# Side-chain changes in a minibinder against Blastocystis MPT-synthase sulfurylase

Target, MPT-synthase sulfurylase (ISS) from Blastocystis, possibly a single domain of the protein: MPTTISEELLQKMRQYATSFTKDLPPENVIHCEELWKLMSESEEYILLVDTRSDEEINVSRITGAISYSEYLERLDNENFPFVKTICYSTIGGRSCNVVKELIKKGVNAYSLEGGLIEWCNSEHGDLVDSKGNPTHLVHVFNPDYRPLFNSSYVCVY

Starting design, a 66-residue minibinder: QKMTAKEVYETMKGFDGFLLLIKMYYKAKAELKKAKKIGGKAEKEAEAYLKEVKKYLDMAWKEQFA

Backbone model:
Amino acid sequence: MPTTISEELLQKMRQYATSFTKDLPPENVIHCEELWKLMSESEEYILLVDTRSDEEINVSRITGAISYSEYLERLDNENFPFVKTICYSTIGGRSCNVVKELIKKGVNAYSLEGGLIEWCNSEHGDLVDSKGNPTHLVHVFNPDYRPLFNSSYVCVY
Amino acid sequence: QKMTAKEVYETMKGFDGFLLLIKMYYKAKAELKKAKKIGGKAEKEAEAYLKEVKKYLDMAWKEQFA
């Protein structure tokens, strides 16, 4: 049974996460509820890109995500400027930087506000392991982020 | 010769087939936009093609995100 994190910690996390996205146009920021709707409905297709390191991704990821390196390997001289490309990281820092670069290349790119922290605390925030099986393991990137994940997750560092 | 959406879905497994179907879908949307300016048979054929691509893209989508 997951417990909610404290409202005070969540608010501080959200303020910190917002500092990464202030330099992005608001239309290039996406939130967990919309991501889940896009993943569960076939009205608008997306690419989902995990911008974390391979070590982090190999612990767990959002279902259907590919790594940024895999994404780049599939891009040749032709990119997918019209495909909504949603990038995420643990709290949104790395993914915001990736989105800034993709926008310069004309890609329809979005950063997931609050990254995995918001995702894991959301109603539908499930993760899968490298084989695609459901998992409660999550790499927290920074041990200071551990309290930001609800109690159902087993945090790895 | 060009692969159909069905052939892509059935023979190109995993992410590479999914990406190709996405590319085909957006190209088909652009072609339908052009065909609507002509109307008639051209519009109907472009609509049918887009529907076919979307059918297989939806199947690949469910596999990717289900």

The site on the target comprised strand residues Y45 to L48 and I66, helical residues such as M39 and R74, and loops carrying S42, G64, E78, F80, F82 and V83. The binder faced it with its second and third helices. All structures and binding outcomes were computed by a structure prediction model, and none was measured in an assay.

In each trial, a script changed the best design so far, called the template, and the variant was compared with it. Changes always refer to binder residues.

## The end of helix 3 and the start of helix 2

Trial 1. F65->P gave a large loss in predicted affinity. Binder F65, near the end of helix 3, had rested against target M39, I46, L48 and G64, whereas the proline variant could not be placed reliably on the target. Proline lacks both the reach of a phenyl ring and the backbone NH of a helical residue, and either deficit may have mattered.

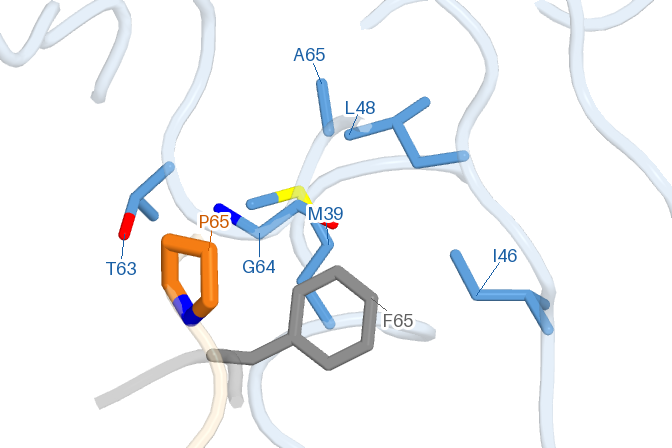
F65->P overlaid on the earlier design's pose near target M39, I46, L48 and G64, with the old side chain in gray, the new one in orange and target residues in blue. These views use one predicted model apiece and draw its polar contacts as dashes; some don't hold up in repeat predictions, and the text doesn't count them.

Trial 2. The F65->W variant was predicted to bind far less strongly than the template. Its position on the target was uncertain, so no new contacts could be assigned. Tryptophan is also aromatic, but its fused rings may have been too broad for the space among target M39, I46 and L48.

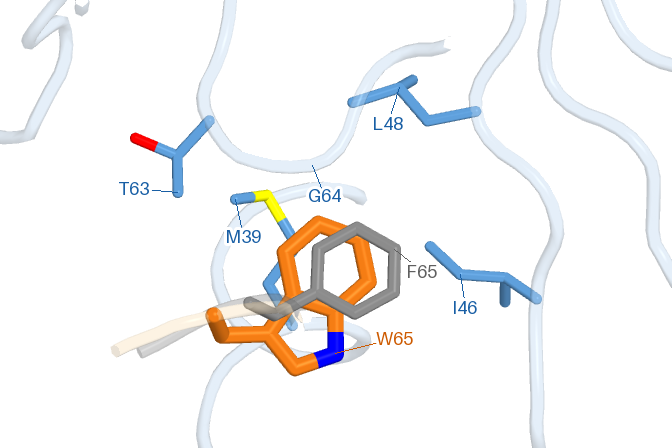
F65->W beside target M39, I46, L48 and G64.

Trial 3. With L19->E and L57->I together, the modelled interface was much worse than the template's. Binder L19, in helix 2, had touched target L47, R74 and F80, and binder L57, in helix 3, had lain against target Y45. No dependable binding mode emerged. A carboxylate is costly to bury in a largely nonpolar patch, and the branching of isoleucine near the backbone suits helices less well, but the two effects could not be separated.

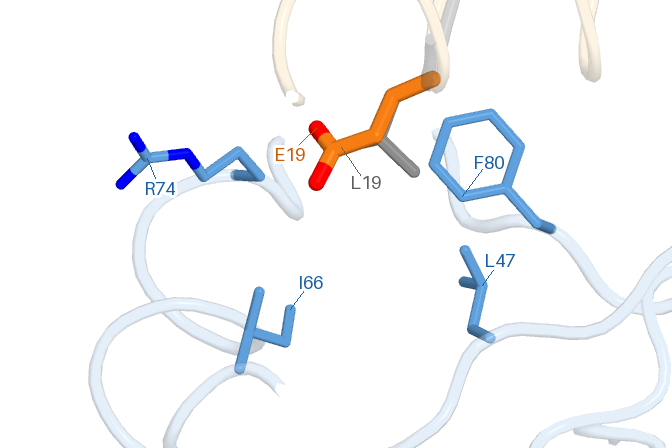
L19->E overlaid on the earlier design's pose near target L47, I66, R74 and F80.

Trial 4. With Q64->G, the computed complex seemed far more loosely bound. Binder Q64 had touched target G64 and hydrogen-bonded to its backbone, and the variant had no well-defined placement. Glycine offers no side chain for that bond and may also have frayed the end of helix 3.

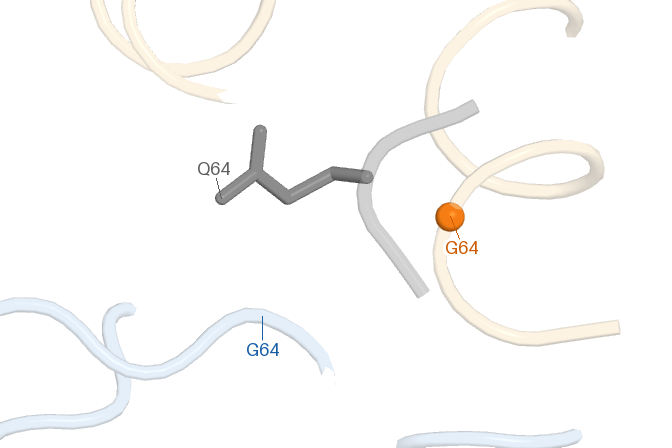
Q64->G in the binder, next to target G64.

Trial 5. F65->L lowered predicted affinity. Of the four target residues reached by the phenylalanine, leucine kept only M39. Binder F18 gained a contact with target L47, but binder K23 lost target F80 and binder W61 lost target M39. Leucine was probably too short to span the patch.

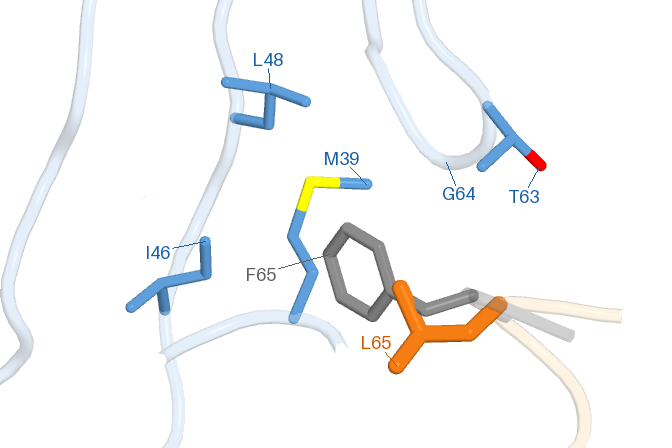
F65->L beside target M39, I46, L48 and G64.

Trial 6. The variant carrying D16->Q and L19->K was expected to bind less strongly than the template. Binder D16, in helix 2, had formed a salt bridge with target R74, while the neutral glutamine made no lasting contact. The lysine kept target F80 and paired with target E78, but left L47 and R74, and the binder sat differently on the target. The new ion pair apparently did not repay these losses, though neither change was tested alone.

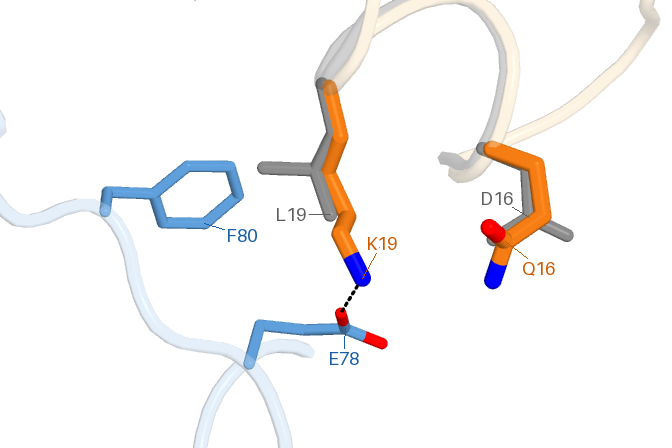
D16->Q and L19->K near target E78 and F80, with the old binder overlaid on the new pose.

## Around target Y45 and along helix 3

Trial 7. For I22->L, the modelled interface was better than the template's. In the middle of helix 2, isoleucine had contacted target V83, whereas leucine met target Y45. Binder L19 lost its contact with target L47. The two isomers differ in where they branch, and leucine may have suited both the helix and the tyrosine ring better. This variant became the template.

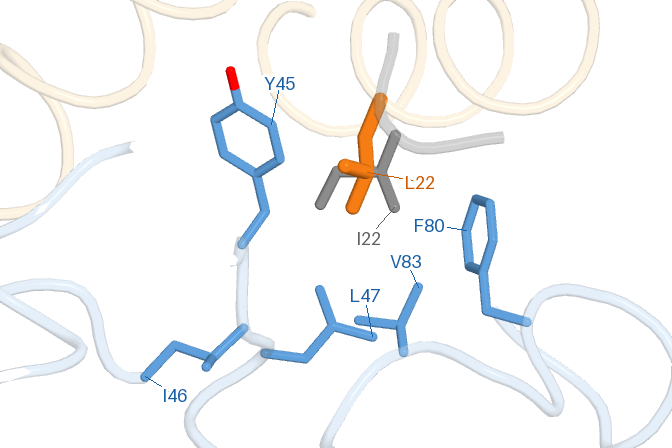
I22->L among target Y45, I46, L47, F80 and V83.

Trial 8. With E43->K, the computed complex seemed about as tightly bound as before. This position in binder helix 3 made no persistent target contact with either side chain, which probably explains why the charge reversal mattered so little. The change was not kept.

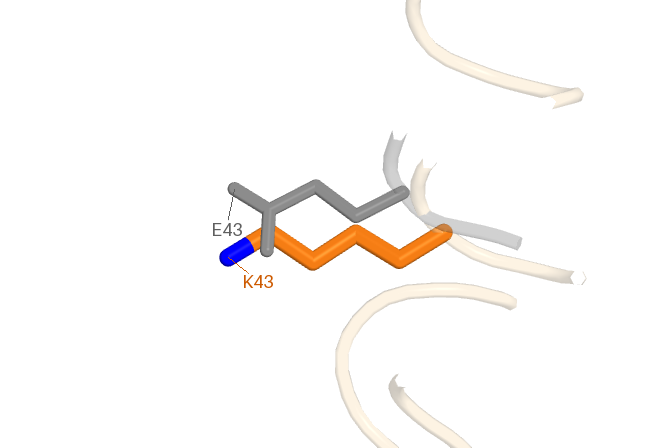
E43->K in the binder, with no target residue close enough to be drawn.

Trial 9. D58->S brought a loss in predicted affinity. Like the aspartate, serine hydrogen-bonded from helix 3 to target Y45. However, binder K54 lost its own bond to that tyrosine and binder W61 lost target S42, although binder L22 gained target L47. The aspartate may have helped to position K54, one helical turn away.

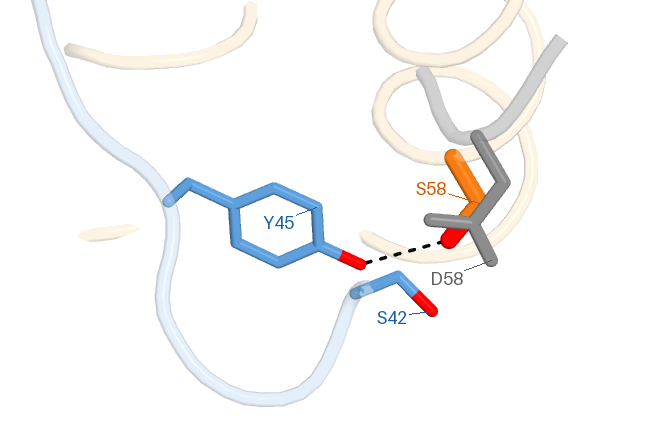
D58->S beside target S42 and Y45.

Trial 10. The F65->M variant was predicted to bind about as strongly as the template. Methionine retained target M39 and G64 but not I46 or L48. Elsewhere, binder K23 gained packing and a salt bridge with target E78, and the backbone of binder A66 hydrogen-bonded to target T63. These additions may have offset the missing ring. The template kept F65.

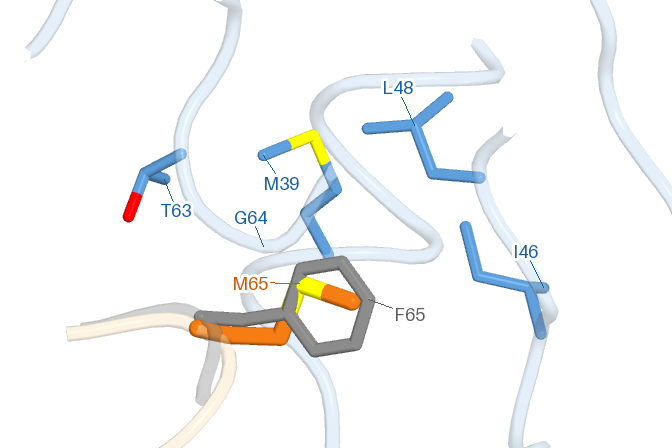
F65->M beside target M39, I46, L48, T63 and G64.

Trial 11. For Y25->K, the modelled interface was much worse than the template's. Binder Y25, in helix 2, had leaned on target Y45, and the lysine variant could not be positioned with any certainty. A flexible, charged chain was presumably a poor substitute for an aromatic ring against that tyrosine.

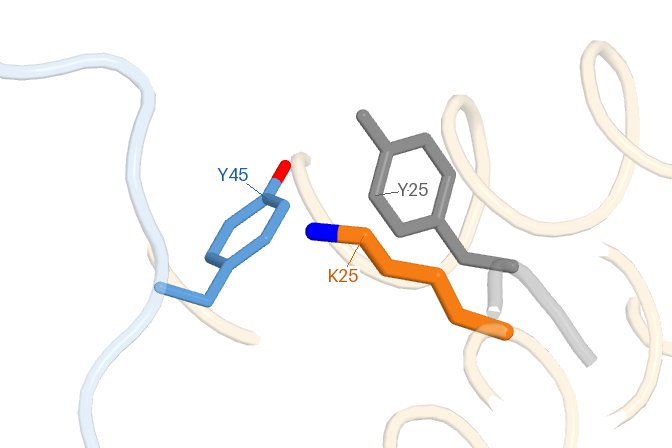
Y25->K beside target Y45.

## The M39, S42 and F80 surfaces

Trial 12. With M59->K and F65->Y together, the computed complex seemed more tightly bound. Position 59, in binder helix 3, made no regular target contact before or after. Binder Y65 kept all the packing of the phenylalanine and added hydrogen bonds to the backbone of target I46 and L48. Its hydroxyl, able to both donate and accept, was the likelier source of the gain, although no variant isolated it. Both changes were carried forward.

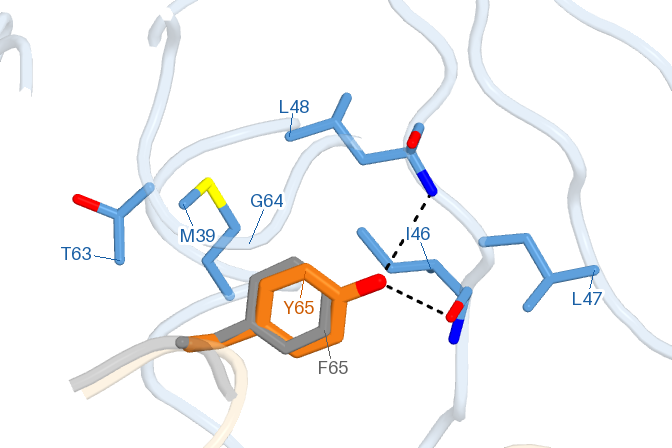
F65->Y beside target M39, I46, L48 and G64.

Trial 13. L19->M caused a large drop in predicted affinity. In this template, binder L19 had contacted target R74, L75 and F80. Methionine kept R74 and reached L47 but left L75 and F80, and binder K23 also lost target F80. Since both side chains are nonpolar, the result suggested that the branched shape of leucine helped to seat helix 2 against F80.

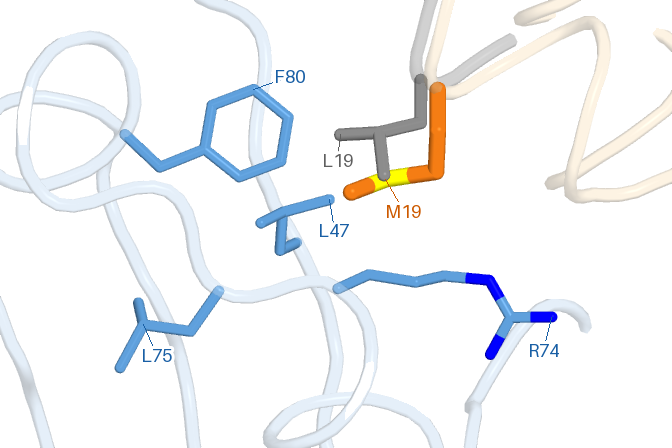
L19->M among target L47, R74, L75 and F80.

Trial 14. The W61->F variant was predicted to bind more strongly than the template. In helix 3, tryptophan had touched target M39, S42, Y45 and I46. Phenylalanine kept all but M39, and binder Y26 gained a contact with target F80. The smaller ring may have let both helices settle more comfortably. F61 entered the template.

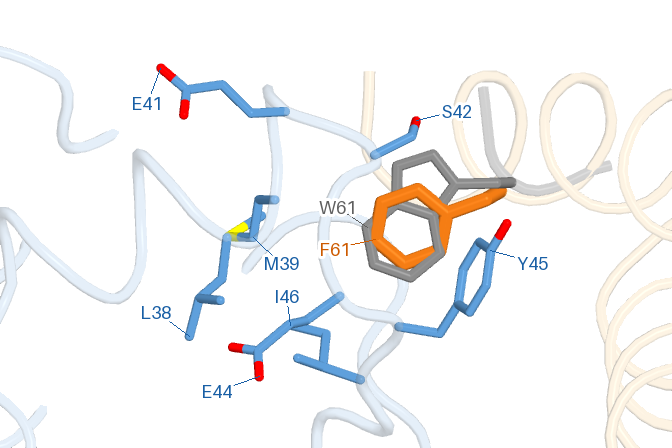
W61->F beside target M39, S42, Y45 and I46.

Trial 15. For K62->E, the modelled interface was worse than the template's. Binder K62, in helix 3, had only grazed target S42, and glutamate made no sustained contact. Binder K54 gained a hydrogen bond to the backbone of target S42, but binder F61 lost S42 and binder Y26 lost target F80. Repulsion from the acidic target loop bearing E41 and E44 was a possible cause, though the contacts did not establish it.

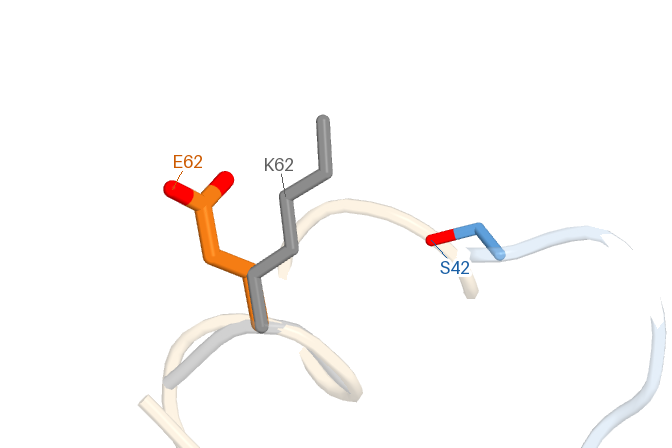
K62->E near target S42.

Trial 16. With Y26->S, the computed complex seemed more tightly bound. In helix 2, tyrosine had contacted target F80, F82 and V83. Serine kept the two phenylalanines, and binder K29 newly reached target F82. Removing the bulky ring may have allowed the helix to approach this aromatic loop more closely. The variant became the template.

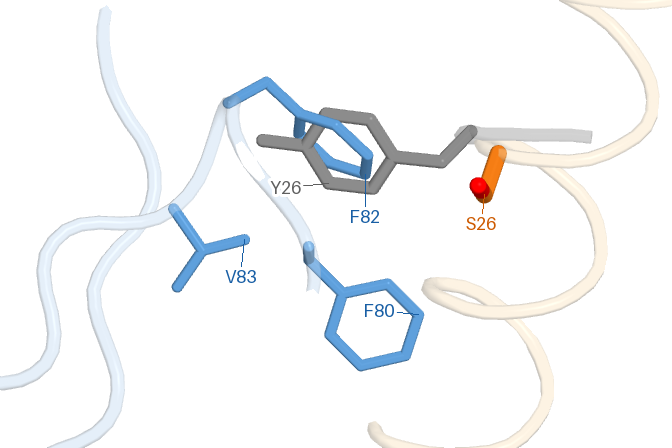
Y26->S beside target F80, F82 and V83.

Trial 17. D58->E reduced predicted affinity. Aspartate had touched target S42 and Y45 and hydrogen-bonded to the latter, whereas glutamate only rested against Y45. Binder F61 gained target M39, but binder K54 lost its bond to target Y45, as it had in the serine variant. Together, the two trials suggested that both the charge and the short length of aspartate supported this polar arrangement.

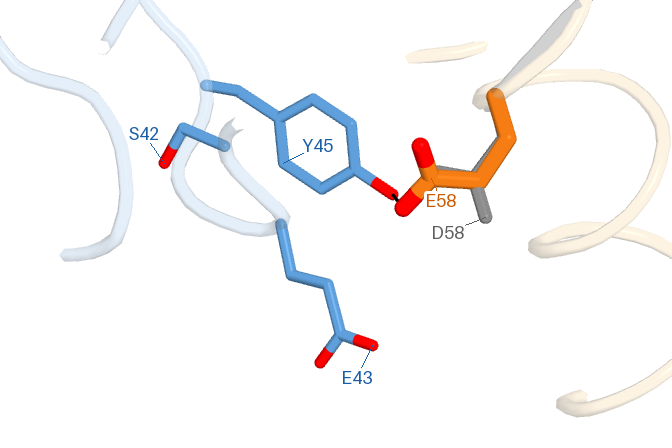
D58->E beside target S42 and Y45.

## The overall interface

The best design came from trial 16 and carried I22->L, Y26->S, M59->K, W61->F and F65->Y. It was predicted to bind far better than the starting design, with a confidently modelled interface.

Final sequence: QKMTAKEVYETMKGFDGFLLLLKMYSKAKAELKKAKKIGGKAEKEAEAYLKEVKKYLDKAFKEQYA

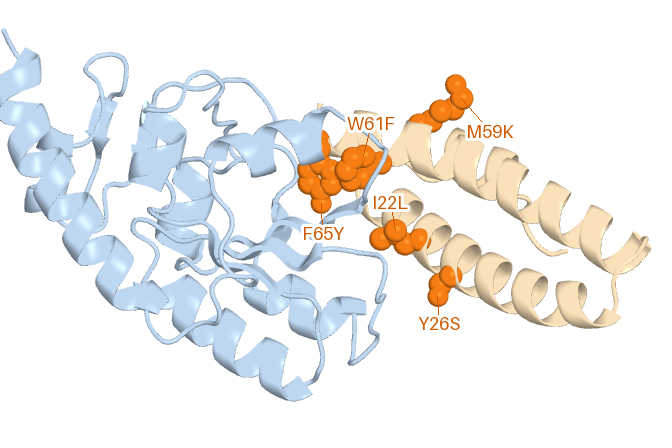
The whole final complex, with the target in pale blue, the binder in pale orange and side chains that differ from the start as orange spheres.

On binder helix 2, the predictions favored leucine at 19, against target R74 and F80, and leucine at 22, which finally touched target Y45, L47, F80 and F82. They favored aromatic Y25 against target Y45, and a small serine at 26 beside target F80 and F82. Binder F15 retained its packing on target L47, I66 and R74, and binder D16 its salt bridge with target R74, although neither was varied alone.

On helix 3, they favored aspartate at 58, which joined binder K54 in hydrogen-bonding to target Y45 while binder L57 packed alongside. The preferred residues beyond it were phenylalanine at 61, lysine rather than glutamate at 62, and glutamine at 64 for the backbone of target G64. Position 65 was best served by a single aromatic ring, probably tyrosine, which covered target M39, I46 and L48 and bonded to the strand's backbone.

The predictions argued against proline, tryptophan or leucine at 65, glycine at 64, lysine at 25, and serine or glutamate at 58. They also disfavored methionine at 19 and, less certainly because those changes came in pairs, a charge there. Overall, they favored nonpolar side chains of the right shape, which were not always the largest, bordered by well-placed hydrogen bonds.